The site on this target poses a mixed chemical problem: aromatic and aliphatic side chains lie across a few strands, with polar loops and charges of both signs close by. A binder has to cover oily surface without leaving buried polar groups unpaired. The target is the molybdopterin synthase sulfur carrier subunit from a BD1-7 clade bacterium, and the binder is a nanobody. Every structure and change in binding described here comes from prediction, not measurement.

Target: MIRVLFFAKLREDLGVESLDIGFDSDIQSIHDIIARIRDQRGNDFADNITADGIVTALNHQIVKGNLPVNDGDEVAFFPPVSGG

Starting nanobody: EVQLVESGGGVVQPGGSLRLSCAASGSTFTLIAAAWYRQAPGKQRELVALIFSTGSTISADSVKGRFTISRVNAKDTVYLQMNSLRPEDTALYYCYMFRRGGGSVKDYWGQGTLVTVSS

Folding the sequences together gives this model.
């Protein structure tokens, strides 16, 4: 399983604090995780986690680009927060 | 109910240093992550630095090498050490904590502490 966390306003807007994504042959990278989330939760959900200003972390480290993932990894999405 | 209390803001000259503190009170929740955000006049709030309960940290490129986030487990307190301050660092700085307890997670925001960098 790969655990996906949503922080701050992103958690409130999505109504979900975390998701568990099954690690299978179709999941090899961060973009694959996002595609699975889009398939399971819809375009609005996925667009929120890919919007400009979203910070992505892999195993508690900020990352850029489509990095590979392994079973047991944790992916976190942090929004820029406006207004509190 | 958890309250976050920021302190340490103030007026400093360019090149100066400040240390911001954020203390949580009244909580039985376990800290997952804490962060400092800032908002300058007319701009959107931006992430400055984040620390996970594991001790791993993330910093914005604009402050990398100048600001250091840290925490003290026993006091449930998060710090932001700000060195080599510049006028563009002038902003209201907010503490944020993301905590786990009772099978759920909650996030908390402070009211902010003002940092002004000017001669």

Numbering runs sequentially along each chain, with no antibody scheme. Every swap is in the nanobody, and each candidate is built on and compared with the reference, the best design so far. The first reference is the starting nanobody, which has no reliable modelled pose.

The first candidate, A33R in CDR1, is predicted to bind worse. It trades a tiny side chain for a long, charged one, but with neither version placed reliably, no contact can explain the result.

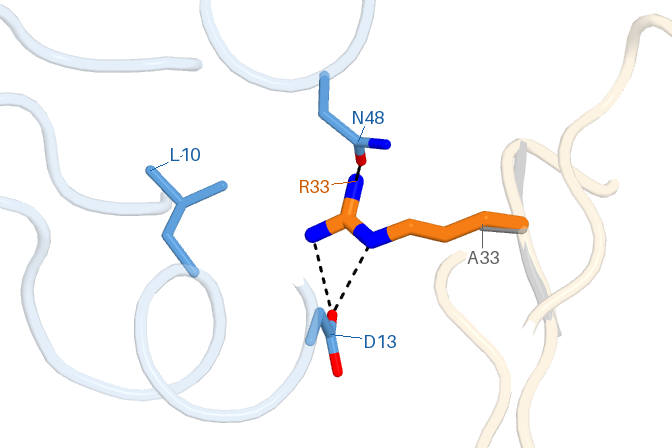
A33R near target L10, D13 and N48, with the old binder laid onto the new pose, the old side chain gray, the new one orange and target residues blue. Only one of the repeated predictions is pictured each time, with dashes for its possible hydrogen bonds; a bond that most other predictions lack is treated as absent in the text.

With I32L, also in CDR1, computed binding goes down. The swap only moves a branch in the side chain, and the pose stays too uncertain to interpret.

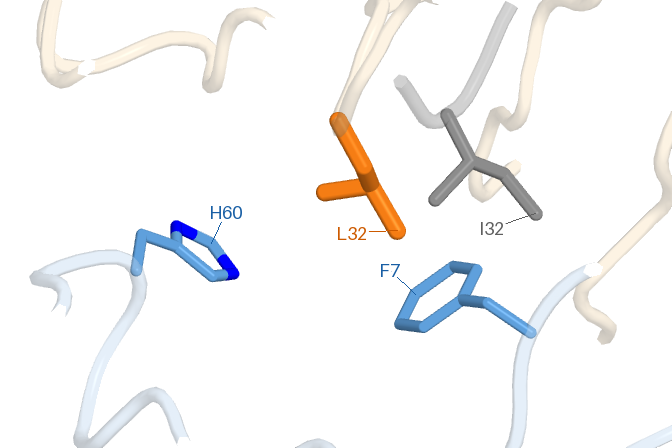
I32L with target F7 and H60.

Combining L50K and S59T in CDR2 with R100K and D107L in CDR3 gives a candidate expected to be a weaker binder. It adds a positive charge and removes a negative one, still without a settled pose. The loss cannot be assigned to any one swap.

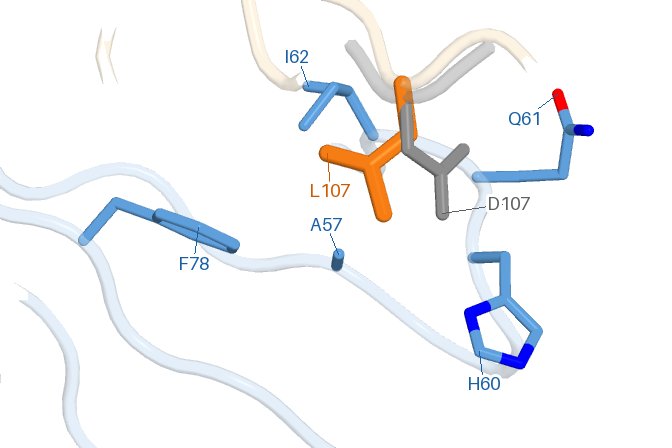
D107L near target A57, H60, Q61, I62 and F78, with the old binder laid onto the new pose.

S59P in CDR2 is predicted to be tolerated, leaving binding about the same. The proline makes no lasting contact with the target, and the reference stays as it is.

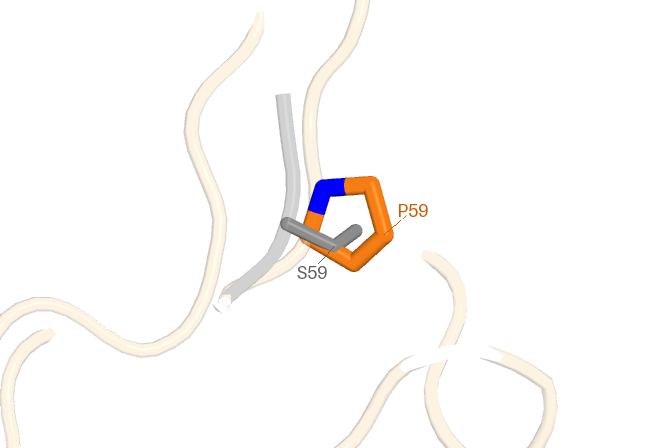
S59P, with the old binder laid onto the new pose and no target residue close enough to draw.

S53D in CDR2 is predicted to bind far better. A credible pose now emerges, with the aspartate lying against target H60 and hydrogen bonding to it. A carboxylate is a good partner for a histidine ring, so this pairing may help anchor the loop. The candidate becomes the reference.

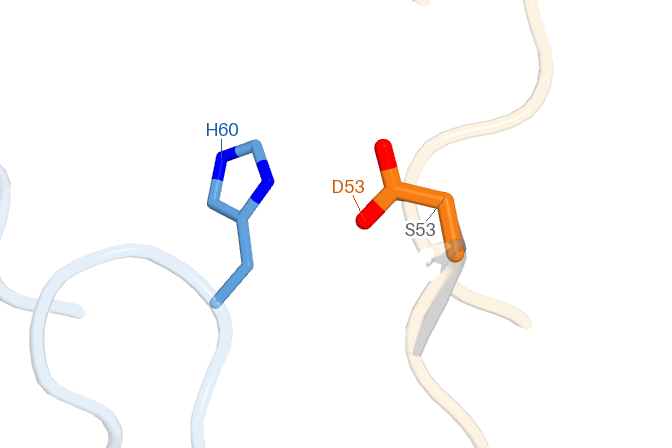
S53D with target H60, the old binder laid onto the new pose.

A33L in CDR1 is predicted to be damaging. The alanine only grazes target F7 and F78, whereas leucine rests against both. However, binder Y96 loses its contact with target A8, including a hydrogen bond to the backbone. The extra bulk probably nudges the neighboring CDR3 out of place.

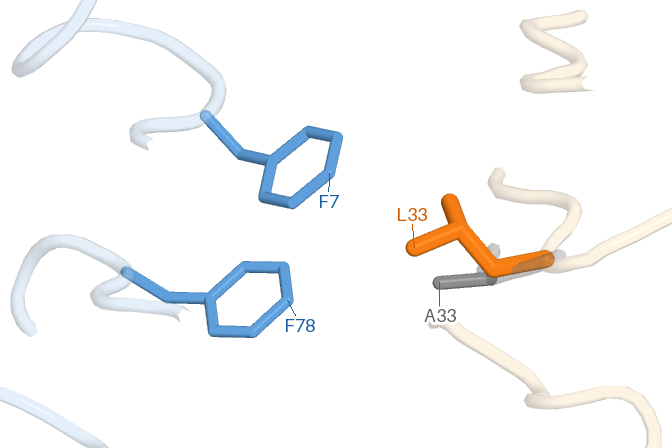
A33L with target F7 and F78.

Computed binding falls sharply with D53Y. The aspartate's hydrogen bond to target H60 gives way to a model with no dependable pose. A large, neutral ring seems a poor substitute for a compact polar group here.

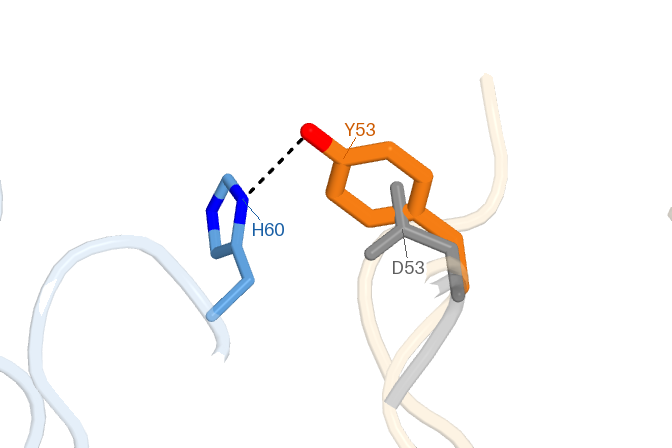
D53Y with target H60.

The candidate carrying D53S and T57A in CDR2 and Y96L and F98W in CDR3 is predicted to bind worse. Serine still hydrogen bonds to target H60, so that bond alone does not explain aspartate's earlier advantage. Alanine, like threonine, just brushes target I62. Leucine gives up the tyrosine's contacts with target F7 and A8, while tryptophan keeps F7 and exchanges L5 for F78. Elsewhere, the backbone of binder V105 gains a hydrogen bond to target R11, and binder T54 loses its bond to target Q61. Removing Y96 is a plausible cause, but it is not isolated.

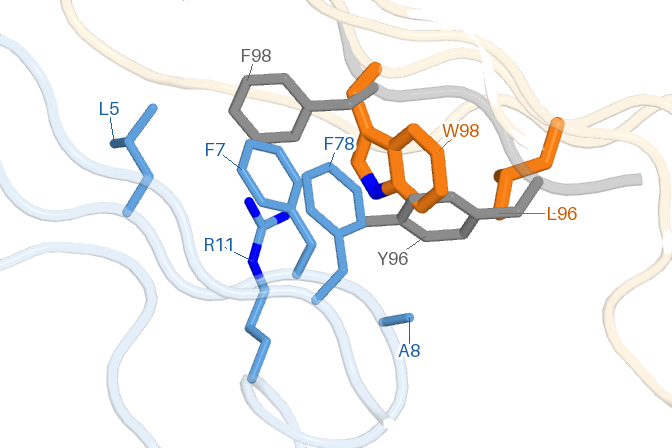
F98W and Y96L with target L5, F7, A8, R11 and F78.

I32V, F52S, Y96H and F98L, spread over all three CDRs, yield what is expected to be a much weaker binder. In the reference, binder I32 lies on target H60, and binder F52 reaches target F7, A57, H60, I62 and F78. Binder Y96 and F98 also cover target F7. All these side chains shrink and the pose becomes unreliable, which suggests that they collectively supply much of the hydrophobic fit.

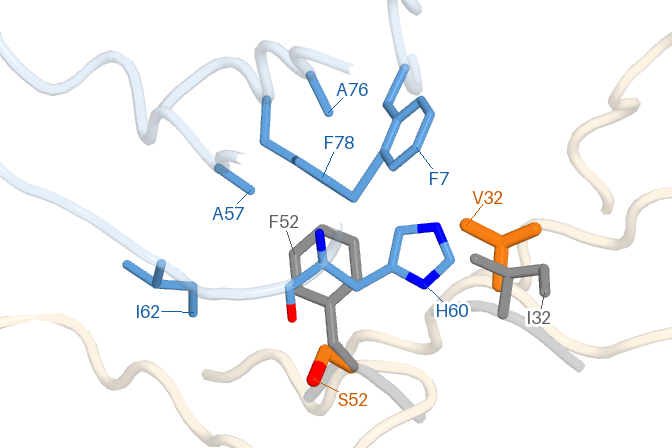
F52S and I32V with target F7, A57, H60, I62, A76 and F78, the variant laid onto the earlier pose.

S56H in CDR2 is predicted to bind much worse. The serine sits against target Q61 and hydrogen bonds to the backbone of target I62; with histidine, the model finds no convincing placement. An approach this close to the main chain probably leaves little room for a ring.

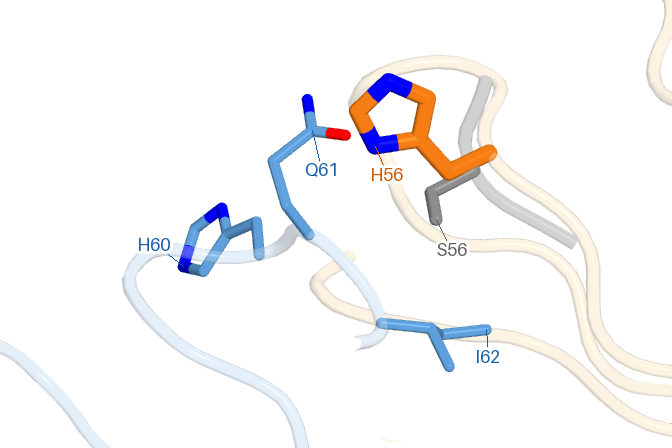
S56H with target H60, Q61 and I62, the variant laid onto the earlier pose.

L50I in CDR2 leaves computed binding essentially unchanged. Isoleucine keeps the leucine's contacts with target V55 and F78 but loses I62, while binder A33 settles onto target F7. Either aliphatic shape appears to suit this oily patch, and the reference keeps leucine.

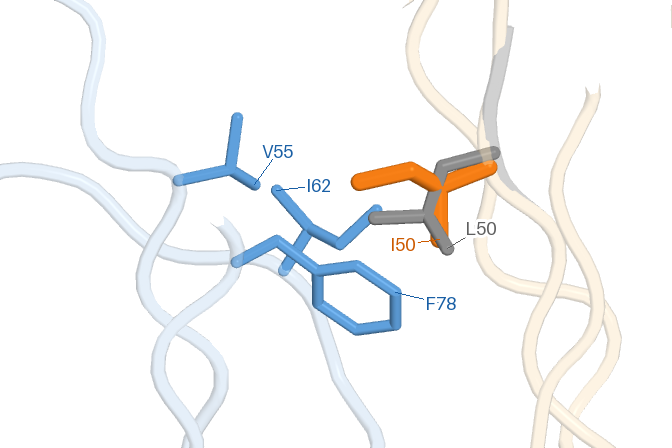
L50I with target V55, I62 and F78.

T57S in CDR2 is predicted to be advantageous. Both residues only skim target I62, so the local contact offers no explanation. Farther off, binder Y96 gains contact with target F78 and binder F98 with target R11, perhaps because losing a methyl group lets the nanobody seat differently. Serine is carried forward.

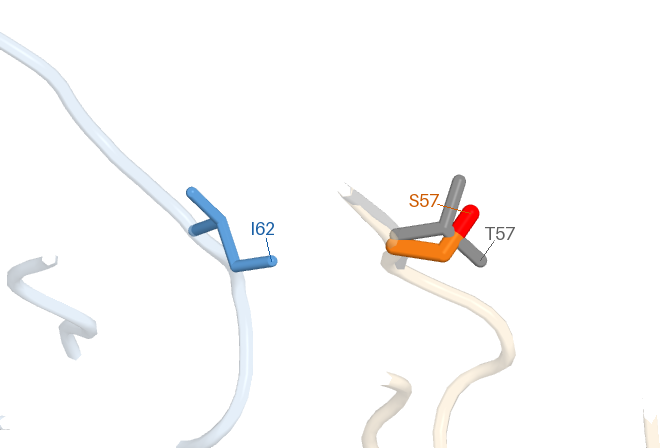
T57S with target I62.

With I58D in CDR2, computed binding goes up. Isoleucine rests on target V55 and I62, whereas aspartate hardly reaches I62. The contacts do not account for the gain, though they suggest that hydrophobic bulk is dispensable here. This candidate is the new reference.

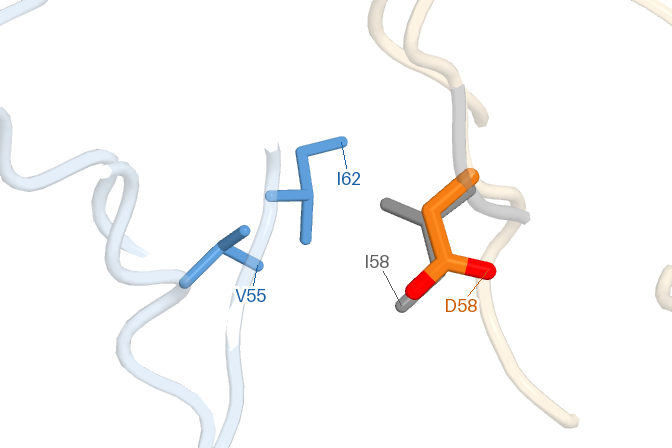
I58D with target V55 and I62.

F29Y in CDR1, D58E in CDR2, and F98M and V105D in CDR3 together are expected to make a stronger binder. Neither ring at binder position 29 holds a contact with the target. The longer glutamate at 58 lies along target I62 and forms a salt bridge with K64. Methionine keeps the phenylalanine's contacts with target F7 and R11 but drops L5. At 105, a valine resting on target E17 becomes an aspartate that pairs with target R3, while its backbone hydrogen bonds to R11. Better charge matching is a reasonable explanation, although no swap can be credited alone. All four enter the reference.

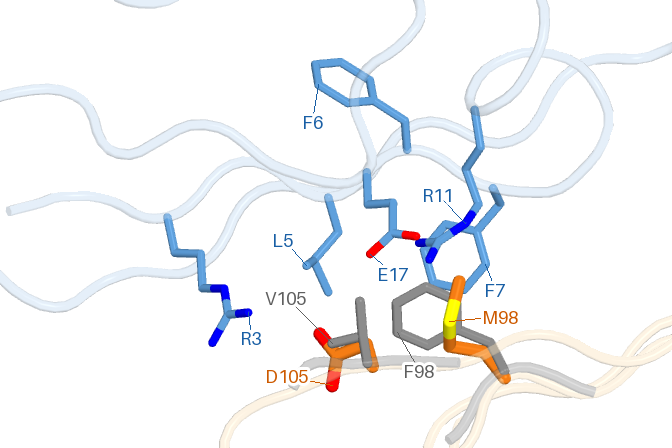
F98M and V105D with target R3, L5, F6, F7, R11 and E17.

D53E is predicted to bind about as well as the reference. Glutamate preserves the hydrogen bond to target H60, so the position seems to accept either length of acid. Aspartate stays.

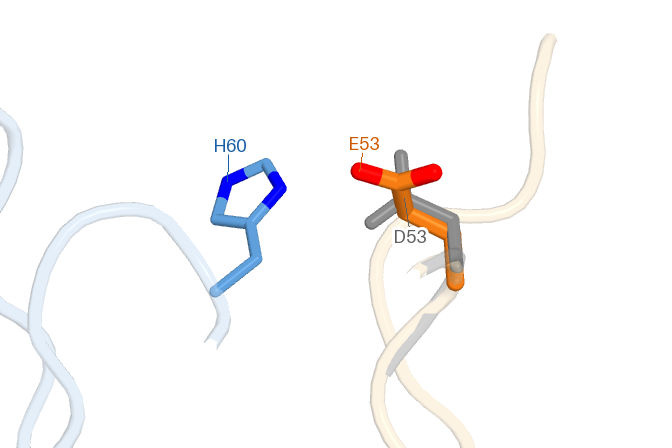
D53E with target H60.

Y96R is predicted to be severely damaging. Arginine still touches target A8 and forms a salt bridge with E12, but it loses the tyrosine's packing on F7 and F78 and its hydrogen bond to the A8 backbone. Binder A33 also leaves target F7, and framework Y37 loses target A8 and its bond to the P79 backbone. Binder I32 and M98 pick up target F7 and F78, respectively. Evidently these gains do not make up for a ring that fits an aromatic surface and also bonds to the main chain.

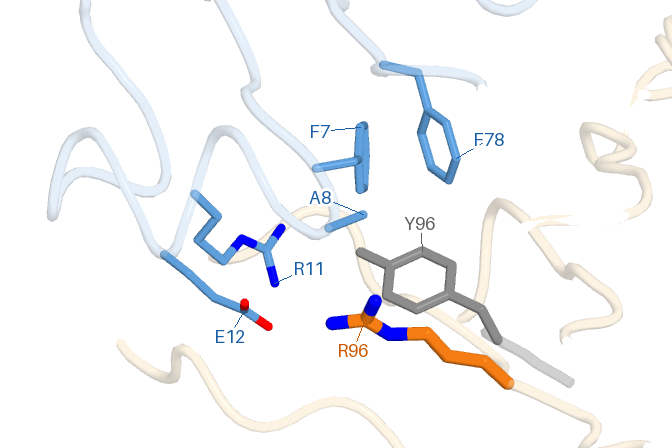
Y96R with target F7, A8, R11, E12 and F78.

When F52Y, S56I, Y96D and D105E are made together, computed binding drops steeply. No trustworthy pose remains. The swaps add a hydroxyl to a ring nestled among target F7, A57, H60, I62, A76 and F78, remove the hydroxyl from a serine beside the I62 backbone, put a charge in place of the tyrosine on F7, and lengthen the acid paired with R3. The changes at 56 and 96 echo earlier losses, but the individual effects cannot be separated.

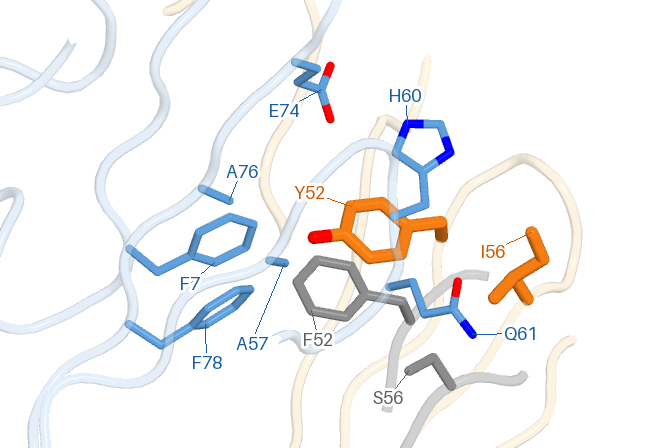
F52Y and S56I with target F7, A57, H60, Q61, E74, A76 and F78, the variant laid onto the earlier pose.

The best design overall carries F29Y, S53D, T57S, I58E, F98M and V105D. It is predicted to bind far better than the starting nanobody, with a confidently modelled interface.

Final nanobody: EVQLVESGGGVVQPGGSLRLSCAASGSTYTLIAAAWYRQAPGKQRELVALIFDTGSSESADSVKGRFTISRVNAKDTVYLQMNSLRPEDTALYYCYMMRRGGGSDKDYWGQGTLVTVSS

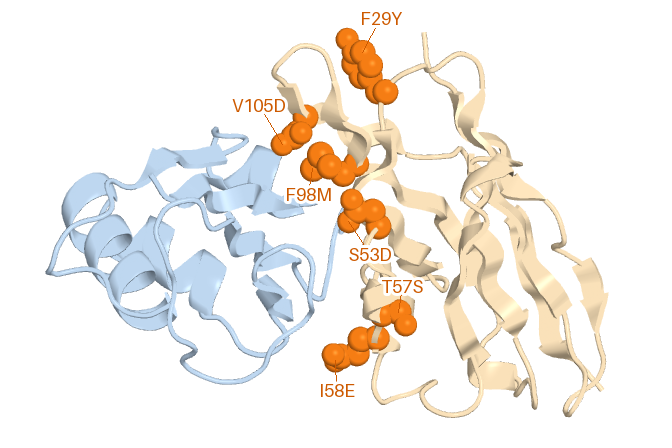
The final complex, with the target pale blue, the binder pale orange and side chains that differ from the start as orange spheres.

The predictions favor a binder that covers target F7 and F78 with well-fitted hydrophobic side chains: phenylalanine at 52, tyrosine at 96 with its bond to the A8 backbone, leucine or isoleucine at 50, methionine or phenylalanine at 98, and a small alanine at 33. Along target H60 to I62, they favor an acid at binder position 53 and serines at 56 and 57, supported by hydrogen bonds from binder T54.

Around this core, binder acids at 58, 105 and 107 meet target K64, R3 and R11, respectively, although these pairs are not tested individually. Binder R100 pairs with target E74 but sits near the like charge of R3. Framework Y37, R45, L47 and W109, never varied, hold target A8 and the tail from P79 to S82. The predictions argue against bulk at 33 or 56, a large ring at 53, and replacing Y96, even when the replacement offers a new salt bridge.